The target is bacterial 6-carboxy-5,6,7,8-tetrahydropterin synthase.

Target sequence (residues cited without a prefix): MPKWIVSKSIEIDASHIVEGYNGPCARLHGHRWRIEASIIVEKLNEIGIGIDFSEIKQKLENLNLDHQHLNDIISPATAESLAKYIFDTLKQQGLNVLKVTVWETPNNKIEYSDD

Starting antibody Fv (heavy chain H: and light chain L:, each numbered sequentially): VH: QVQLQESGAELVRPGASVKLSCKASGYTSTVNRINWVKQRPGQGLEWIGNINRPTDYTNYNQKFKDKATLTVDKSSNTAYIQLSSPTSEDSAVYYCTRKRLSVQYWGQGTTLTVSA VL: DIQLTQSPALMSASPGEKVTMTCSASSSIYSVYWYQQKPRSSPKPWIYLTSNLVSGVPARFSGSGSGTSYSLTISSMEAEDAATYYCQQDYLDTPTFGGGTKLELK

Predicted starting complex, target first:
């Protein structure tokens, strides 16, 4: 059964405190995060598009995460929790989400899926 | 800075749906998440659920999933809890809460009394 | 859901006495919040992220803990500290509260 996976990312600037024993994450600090949603599409519309990239972008921007203190939104305020929060939110909005990918830094990512 | 102002005390008959409000005021930053908490007289605190702006993402305590409906009016920065088919067990103080820079702030509470 | 058990449910302390109350989680969590509640008042934020005092909270209060075991300590009891104290966790945005510790002035 053929399926398409449509992915779109945005970047946000957000601060967080991660409760921990060691390291720089134990104090308030900020990152430029990259967040990406990957959506499973089984049907194309009349012009051959499964879901518009701009629609995914809009839903990611509508999360209203840019310039926020992530501890006010998620707990713990980690990339793992952020990915799960985004996944659950988009799924509740009716999207068939394959996974969410979060880069806390350019070299560090986590992926969340519920399958 | 940010204050949570809840609606006034309510007295309702059993079964009469009721809607309580919580308005954030003061500081202009966006309120991203409002929690609702129940406290019956002389009892502890019980989390009902939360709702996130602007997505309207809701997460409920399973115990309250069929009792409470959470909504938000984004234009007025006001959150609501609607209680369906109230009984005497729903008589309690209802608090709204929100975090600001990791501190959880509480509204003053709304007392709901469900008459016998 | 993660259950929080507060101990003791009720305690008394004389002025100047050190007070310690505990909050135990049914499974590992990352932080707790503490609230002070006096009769006919809403809970007040007291300690956030396990060990940080909310602005205006007296320095005699402290919080500590990790994993499943957390505590609130008052280094020297004062009359105004008589209240009910609640702990709360919110791991993965599913908050639960402890049953409270009522602290009375002896």
């Amino acid at each position: 059964m053929p399926k398409w996976i449509v992915s779109k990312s945005i970047e946000i600037d957000a601060s967080h405190i991660v409760e921990g024993y060691n390291g720089p994450c134990a104090r308030l600090h900020g990152h430029r995060w990259r967040i990406e949603a990957s959506i499973i599409v089984e049907k194309l519309n009349e012009i051959g598009i499964g879901i518009d990239f701009s629609e995914i972008k809009q839903k990611l921007e509508n999360l209203n995460l840019d310039h926020q203190h992530l501890n006010d939104i998620i707990s713990p305020a980690t990339a793992e929790s952020l990915a799960k929060y985004i996944f659950d939110t988009l799924k509740q909005q009716g999207l068939n989400v394959l996974k969410v990918t979060v880069w806390e830094t350019p070299n560090n990512k986590i992926e969340y899926s519920d399958d | 800075q940010v204050q949570l102002q809840e609606s006034g005390a309510e007295l309702v008959r059993p079964g009469a749906s009721v809607k309580l409000s919580c308005k954030a005021s003061g500081y202009t930053s966006t309120v991203n998440r409002i929690n609702w908490v129940k406290q019956r007289p002389g009892q502890g605190l019980e989390w009902i659920g939360n709702i996130n702006r602007p997505t309207d993402y809701t997460n409920y305590n399973q115990k309250f999933k069929d009792k409470a409906t959470l909504t938000v009016d984004k234009s007025s920065n006001t959150a609501y809890i609607q209680l369906s088919s109230p009984t005497s067990e729903d008589s309690a103080v209802y608090y709204c809460t929100r975090k600001r820079l990791s501190v959880q702030y509480w509204g003053q509470g709304t007392t709901l009394t469900v008459s016998a | 859901d993660i259950q929080l058990t507060q101990s003791p449910a009720l305690m008394s302390a004389s002025p100047g006495e050190k007070v310690t109350m505990t909050c135990s989680a049914s499974s590992s969590i990352y932080s707790v919040y503490w609230y002070q509640q006096k009769p006919r008042s809403s809970p007040k934020p007291w300690i956030y992220l396990t060990s940080n005092l909310v602005s205006g909270v007296p320095a005699r209060f402290s919080g500590s803990g990790s994993g499943t075991s957390y505590s609130l300590t008052i280094s020297s009891m004062e009359a105004e500290d008589a209240a009910t104290y609640y702990c709360q966790q919110d791991y993965l945005d599913t908050p639960t509260f402890g049953g409270g510790t009522k602290l009375e002035l002896k």

All structures and binding effects here are computational predictions, with no experimental measurements behind them.

## Candidate 1

The first candidate carries H:Tyr57→Ile/L:Leu92→Val. H:Tyr57, in CDR-H2, lies against the helical residues Asp88, Thr89 and Gln92, while L:Leu92, in CDR-L3, touches Lys84 and shares a backbone hydrogen bond with Ser75.

Predicted affinity is essentially unchanged, and the starting design remains the parent sequence. The isoleucine keeps Thr89 and Gln92, and the valine only grazes Ser75. The lost contacts apparently matter little at this stage.

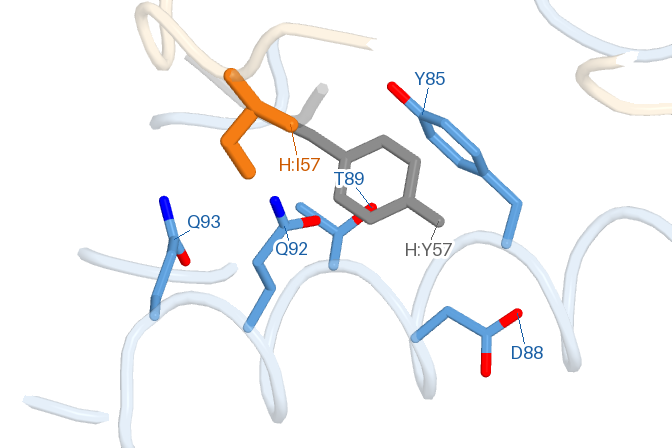
H:Tyr57→Ile near Asp88, Thr89 and Gln92, with the old side chain gray, the new one orange and target residues blue. Dashes in these pictures mark polar contacts in a single prediction; the text counts only contacts that most of the models share.

## Candidate 2

H:Tyr57→Phe/L:Ser31→Thr removes the hydroxyl from the ring on the helix and adds a methyl to a CDR-L1 residue touching Glu19.

The candidate ranks level with the parent sequence and is not kept. Both residues retain their partners, and the phenylalanine also reaches Tyr85, so the hydroxyl looks dispensable.

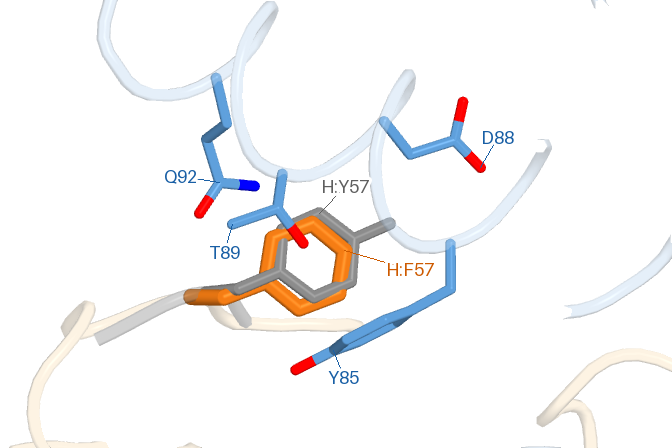
H:Tyr57→Phe beside Tyr85, Asp88, Thr89 and Gln92.

## Candidate 3

The substitutions are H:Lys99→Ala/L:Leu49→Tyr/L:Asp90→Ala/L:Tyr91→Met. In CDR-H3, H:Lys99 hydrogen-bonds to the Asn71 backbone and touches Asp72. L:Leu49, in CDR-L2, contacts Ile17 and Glu19, while in CDR-L3, L:Asp90 bonds to Ser75 and L:Tyr91 rests on Pro76.

Predicted affinity decreases, so the parent sequence stays. The new tyrosine adds a hydrogen bond to Asn71, but both alanines give up side-chain bonds and the methionine finds no stable partner. Together, those losses probably outweigh the addition.

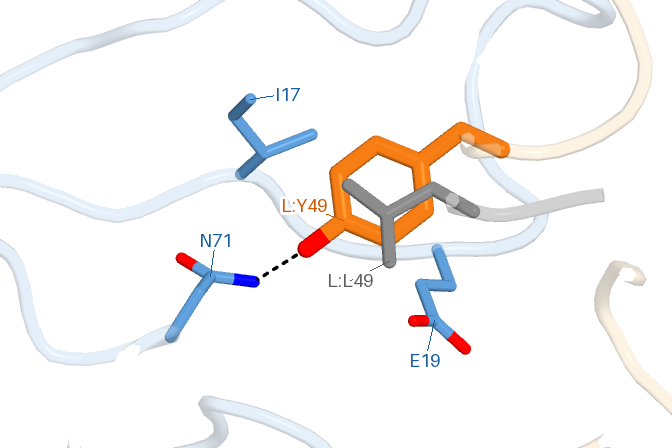
L:Leu49→Tyr with Ile17, Glu19 and Asn71.

## Candidate 4

H:Thr58→Ile/L:Tyr91→Ser changes a CDR-H2 residue whose backbone bonds to Gln92, along with the ring on Pro76.

The pair is predicted to impair binding and is dropped. The Gln92 bond survives, but the serine leaves Pro76 and merely brushes Ser75. Aromatic rings stack well on proline, making that loss the likelier cause.

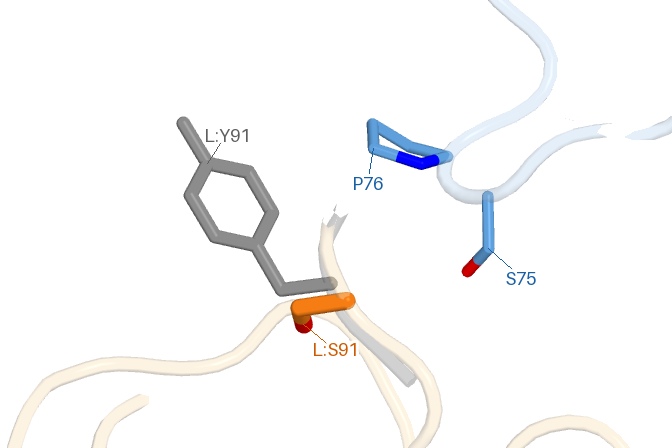
L:Tyr91→Ser near Ser75 and Pro76.

## Candidate 5

In H:Arg100→Pro/L:Asp90→Pro, the CDR-H3 arginine has only marginal contact with Asp72, whereas the aspartate bonds to Ser75 through backbone and side chain.

The result is a large predicted loss, and the parent sequence stands. No reliable binding arrangement emerges. Proline restricts the backbone and lacks an amide hydrogen, so it may distort either loop.

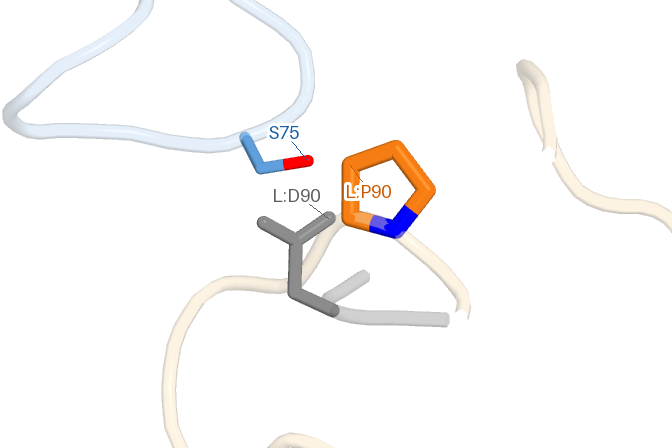
L:Asp90→Pro near Ser75, with the variant laid onto the earlier design's pose.

## Candidate 6

H:Tyr57→Lys/L:Leu49→Tyr replaces the ring against Asp88, Thr89 and Gln92 and the leucine against Ile17 and Glu19.

Predicted affinity is much lower, and neither is kept. The complex is too uncertain to assign contacts. A flexible, charged lysine may be a poor substitute for a flat ring, even beside Asp88, though its effect is not isolated.

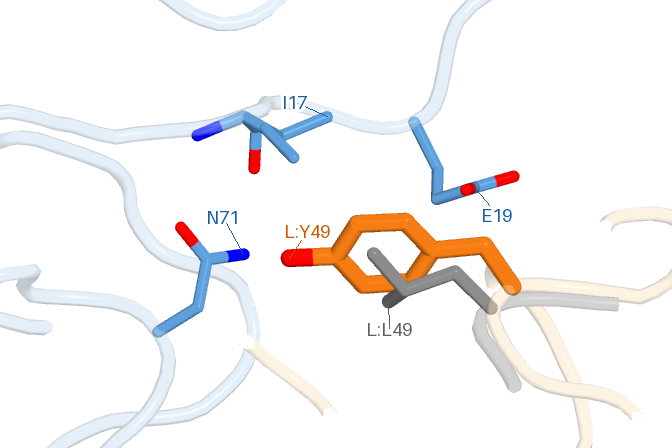
L:Leu49→Tyr near Ile17, Glu19 and Asn71, with the variant laid onto the earlier design's pose.

## Candidate 7

Next comes H:Asn32→Arg/H:Asn52→Ile. H:Asn32, in CDR-H1, hydrogen-bonds to Asn64 and Gln68 and touches Ile73; H:Asn52, in CDR-H2, bonds to Tyr85.

Predicted affinity increases, and this becomes the parent sequence. The isoleucine packs against Tyr85, the arginine only skims Ile73, and L:Asp93 picks up Ile74. A nonpolar neighbor may suit the Tyr85 ring better than an amide does, but the substitutions cannot be credited separately.

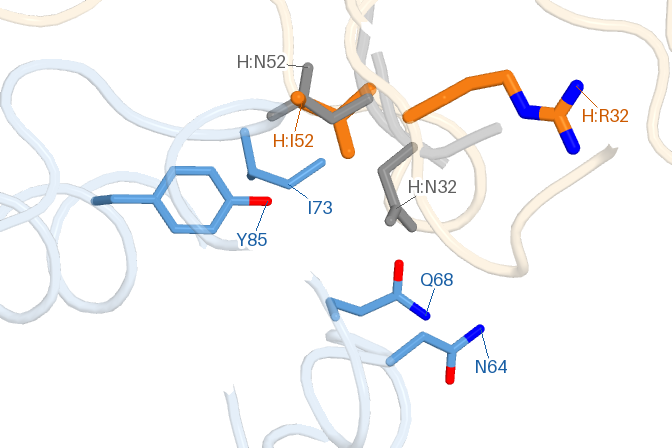
H:Asn32→Arg/H:Asn52→Ile with Asn64, Gln68, Ile73 and Tyr85.

## Candidate 8

H:Val31→Ala/L:Leu92→Val shortens a CDR-H1 residue now touching Asn64, Gln68 and Ile73, and the leucine on Ser75 and Lys84.

Predicted binding hardly moves, leaving the parent sequence in place. The alanine loses its contacts, and the valine keeps only the Ser75 backbone bond. Neither original side chain seems to contribute much.

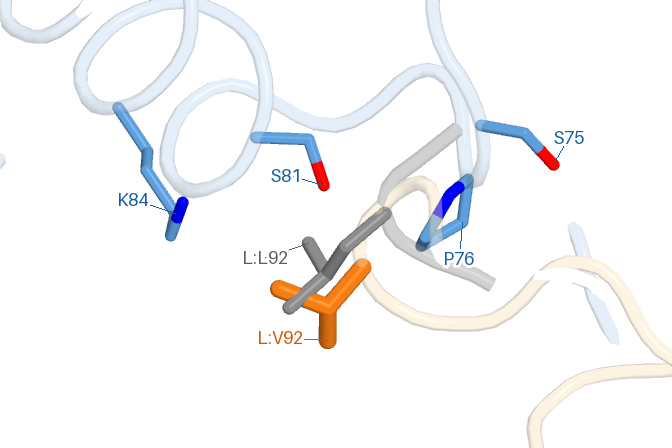
L:Leu92→Val near Ser75, Ser81 and Lys84.

## Candidate 9

This candidate is H:Val31→Thr/H:Tyr57→Thr/H:Leu101→Ser/H:Ser102→Thr. H:Val31 sits by Asn64, Gln68 and Ile73, and H:Tyr57 on the helix. In CDR-H3, H:Leu101 packs against His69 and H:Ser102 hydrogen-bonds to it, while both backbones bond to Asp72.

It ranks lower and is set aside. The Asp72 bonds persist, but both residues leave His69, and H:Thr31 makes no lasting contact. H:Thr57 bonds to Thr89 but loses Asp88 and Gln92. Small polar side chains probably cover too little of these surfaces.

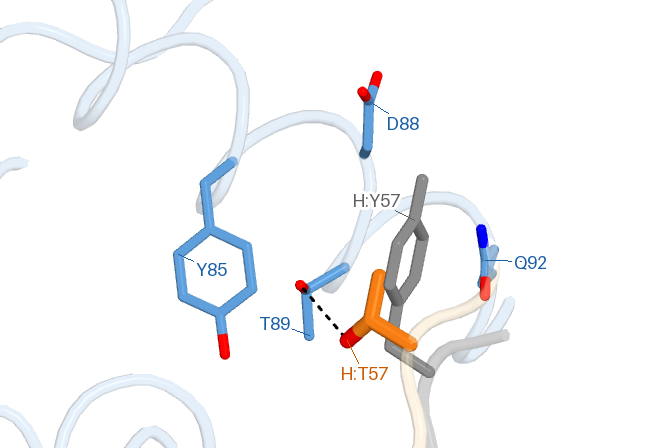
H:Tyr57→Thr with Tyr85, Asp88, Thr89 and Gln92.

## Candidate 10

H:Ile52→Val/H:Tyr57→Phe/L:Leu49→Tyr/L:Leu92→Phe spans both chains. The outgoing heavy-chain residues contact Tyr85 and the Asp88, Thr89 and Gln92 patch. L:Leu49 touches Ile17 and Glu19, and L:Leu92 meets Ser75 and Lys84.

The combination gives a predicted gain, and all four enter the parent sequence. H:Val52 stays on Tyr85, now joined by H:Phe57. L:Tyr49 gives up Ile17 but bonds to Asn71, and L:Phe92 extends to Ser81. Broader packing on the helix plausibly helps. L:Tyr49 also appeared in lower-ranking candidates, so its own worth is unclear.

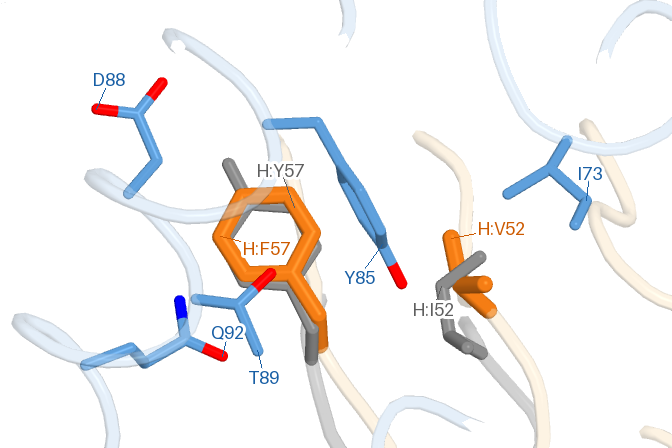
H:Tyr57→Phe/H:Ile52→Val beside Tyr85, Asp88, Thr89 and Gln92.

## Candidate 11

Here the substitutions are H:Arg32→Lys/H:Thr55→Gln. In the current parent sequence, H:Arg32 hydrogen-bonds to Gln68 and the backbones of Leu63 and Asn64, and touches Ile73. H:Thr55, in CDR-H2, contacts Leu63 and Thr89.

Predicted affinity is lower, so both are discarded. The lysine holds no stable contact, although its neighbors pick up Asn64 and Gln68. The glutamine bonds to the Asn62 and Leu63 backbones but leaves Thr89. Positive charge alone probably cannot replace arginine's guanidinium, which can bridge several acceptors.

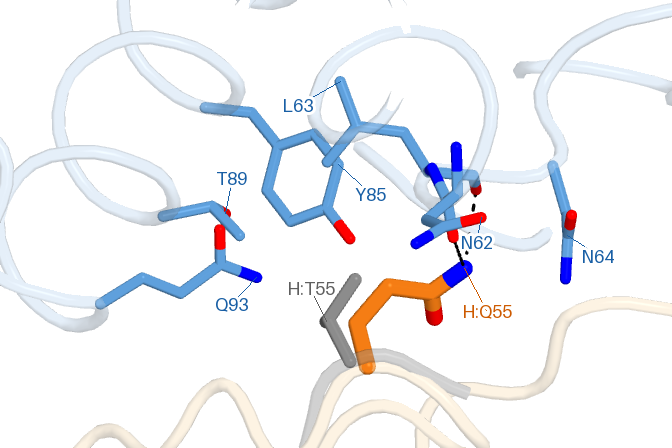
H:Thr55→Gln near Asn62, Leu63 and Thr89.

## Candidate 12

H:Thr55→Ala/H:Phe57→Tyr trims the residue between Leu63 and Thr89 and restores the hydroxyl to the ring on Tyr85, Asp88, Thr89 and Gln92.

This is predicted to improve binding and becomes the parent sequence. The ring keeps its partners and the alanine touches the target only lightly, yet H:Pro54 gains Leu63 and H:Thr58 adds a side-chain bond to Gln92. A smaller residue may let the loop settle more snugly, though a contribution from the hydroxyl cannot be excluded.

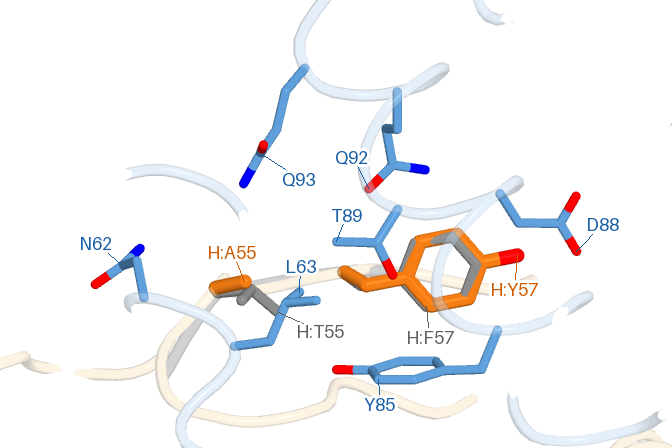
H:Phe57→Tyr/H:Thr55→Ala with Leu63, Tyr85, Thr89 and Gln92.

## Candidate 13

H:Arg32→Gly/H:Val52→Ile/H:Ala55→Thr/L:Phe92→Ile alters the arginine bonded to Leu63, Asn64 and Gln68, the valine on Tyr85, the alanine near Leu63 and Thr89, and the ring on Ser81 and Lys84.

Predicted affinity decreases sharply, and the parent sequence is retained. The binder shifts, the glycine makes no steady contact, and L:Ile92 packs against Ile74 instead of the helix. H:Ile52 keeps Tyr85 and H:Thr55 packs on Leu63 and Thr89, but the contacts just gained by H:Pro54 and H:Thr58 disappear. Losing several supports at once probably explains the size of the drop.

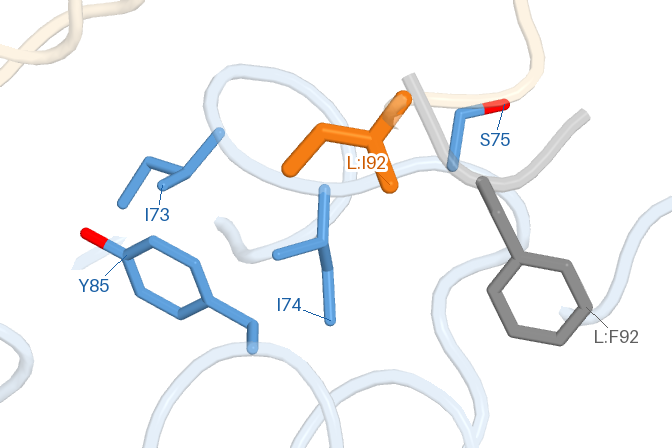
L:Phe92→Ile near Ile74 and Ser75, with the old binder laid onto the new pose.

## Candidate 14

The set is H:Ala55→Glu/H:Tyr57→Arg/L:Tyr30→Phe/L:Asp90→Ser. H:Ala55 lies near Leu63 and Thr89, and H:Tyr57 covers the helix. L:Tyr30, in CDR-L1, bonds to Glu19 and Ser75 and touches Pro76; L:Asp90 also bonds to Ser75.

It ranks far lower and is not adopted. There is no trustworthy model of the complex to inspect. As in candidate 6, a positive charge replaces H:Tyr57, which makes that substitution a suspect, though burying glutamate or removing the Ser75 bonds could also hurt.

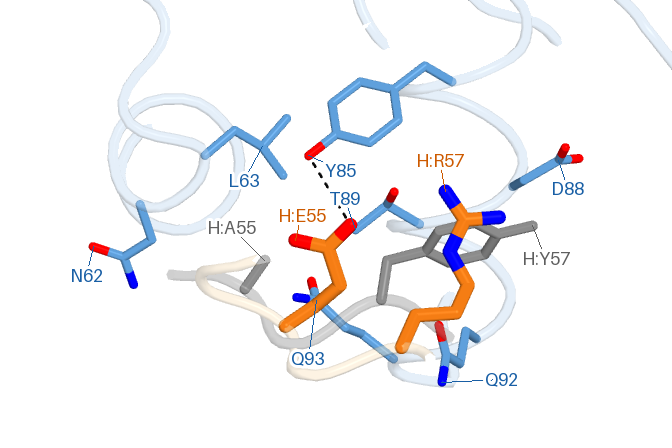
H:Tyr57→Arg/H:Ala55→Glu near Leu63, Tyr85, Asp88 and Thr89.

## Candidate 15

H:Val52→Ile/L:Tyr91→Phe adds a carbon against Tyr85 and takes the hydroxyl off the ring on Pro76.

A predicted loss follows, and the parent sequence holds. Both residues keep their partners, so their direct contacts do not explain it. Elsewhere, H:Arg32 packs less against Asn64, L:Asp93 leaves Ile74, and Ser75 loses its bond to L:Tyr30 while gaining others. The fit may be sensitive to small changes in shape.

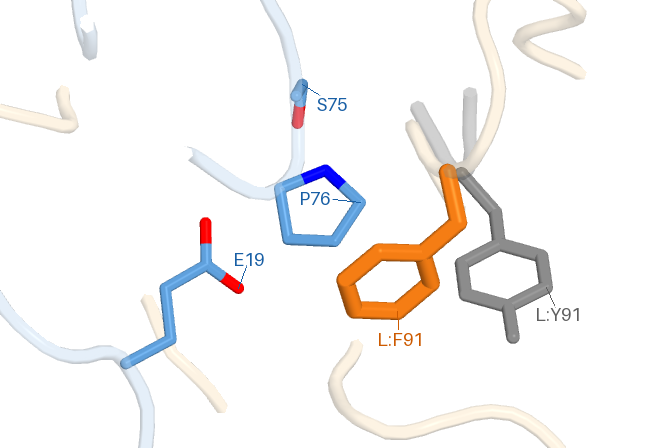
L:Tyr91→Phe with Glu19, Ser75 and Pro76.

## Candidate 16

L:Tyr30→Phe/L:Tyr49→Arg replaces two tyrosines that hydrogen-bond to Glu19. L:Tyr30 also meets Ser75 and Pro76, and L:Tyr49 bonds to Asn71.

Predicted affinity is about the same, and the parent sequence is unchanged. The phenylalanine keeps Pro76 and the arginine touches Glu19, but the tyrosines' hydrogen bonds vanish, as does the L:Tyr91 contact with Pro76. These interactions may be worth little, or the positive charge near Glu19 may compensate.

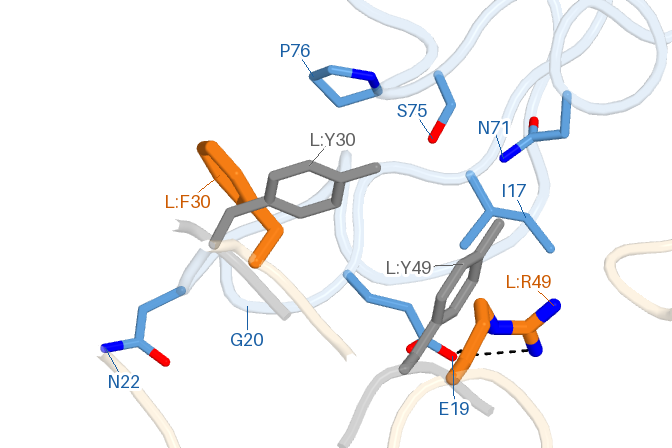
L:Tyr30→Phe/L:Tyr49→Arg with Glu19, Asn71, Ser75 and Pro76.

## Candidate 17

H:Val52→Asn/L:Phe92→Leu restores the starting residues in place of the valine on Tyr85 and the ring on Ser81 and Lys84.

Predicted affinity is far lower, and the reversions are rejected. The asparagine still touches Tyr85 and bonds to the Ile73 backbone, while the leucine keeps Ser75 and Lys84 but loses Ser81. Nonpolar packing along this helix appears more valuable than the new hydrogen bond, although neither position is tested alone.

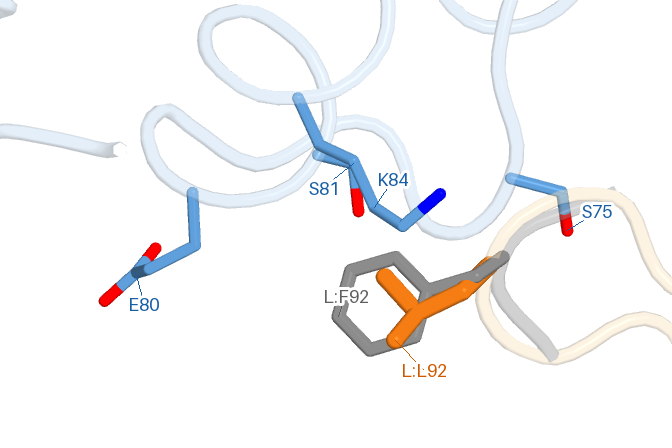
L:Phe92→Leu near Ser75, Ser81 and Lys84.

## The resulting design

Candidate 12 is the best overall, with a confidently modelled interface and much higher predicted affinity than the start. Its net substitutions are H:Asn32→Arg/H:Asn52→Val/H:Thr55→Ala/L:Leu49→Tyr/L:Leu92→Phe.

Final sequence: VH: QVQLQESGAELVRPGASVKLSCKASGYTSTVRRINWVKQRPGQGLEWIGNIVRPADYTNYNQKFKDKATLTVDKSSNTAYIQLSSPTSEDSAVYYCTRKRLSVQYWGQGTTLTVSA VL: DIQLTQSPALMSASPGEKVTMTCSASSSIYSVYWYQQKPRSSPKPWIYYTSNLVSGVPARFSGSGSGTSYSLTISSMEAEDAATYYCQQDYFDTPTFGGGTKLELK

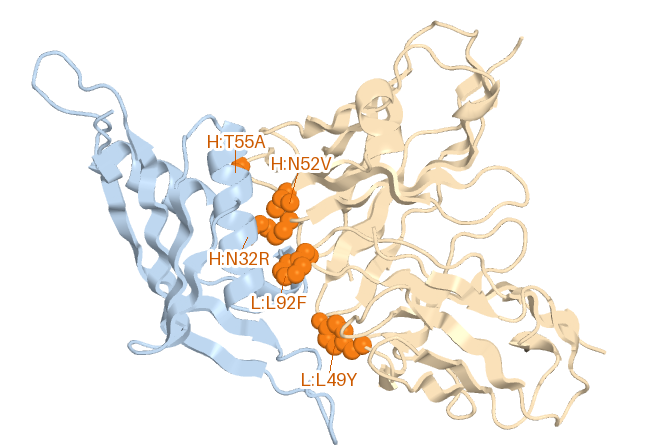
The final complex, with the target pale blue, the binder pale orange and side chains that differ from the start as orange spheres.

## What the target wants

Since substitutions always came in groups, single-position preferences are inferences. Along the helix from Ser81 to Gln92, the predictions favor nonpolar and aromatic packing: compact H:Val52 on Tyr85, L:Phe92 on Ser81 and Lys84, and tyrosine or phenylalanine at H:57, where isoleucine was also tolerated early on. A small residue at H:55 appears to leave room for H:Pro54 and H:Thr58 to engage.

The polar surface calls for well-placed hydrogen bonds. H:Arg32 bridges Leu63, Asn64 and Gln68. H:Lys99 bonds to the Asn71 backbone, H:Arg100 forms a salt bridge with Asp72, and L:Asp90, L:Phe92 and L:Asp93 hold Ser75. Tyrosine is favored at L:91, beside Pro76, while L:30 and L:49 near Glu19 seem more permissive.

The predictions argue against positive charge at H:57, larger or polar residues at H:52 and H:55, replacing H:Arg32 or L:Tyr91, giving up the L:Phe92 ring once it is in place, and introducing proline at H:100 and L:90.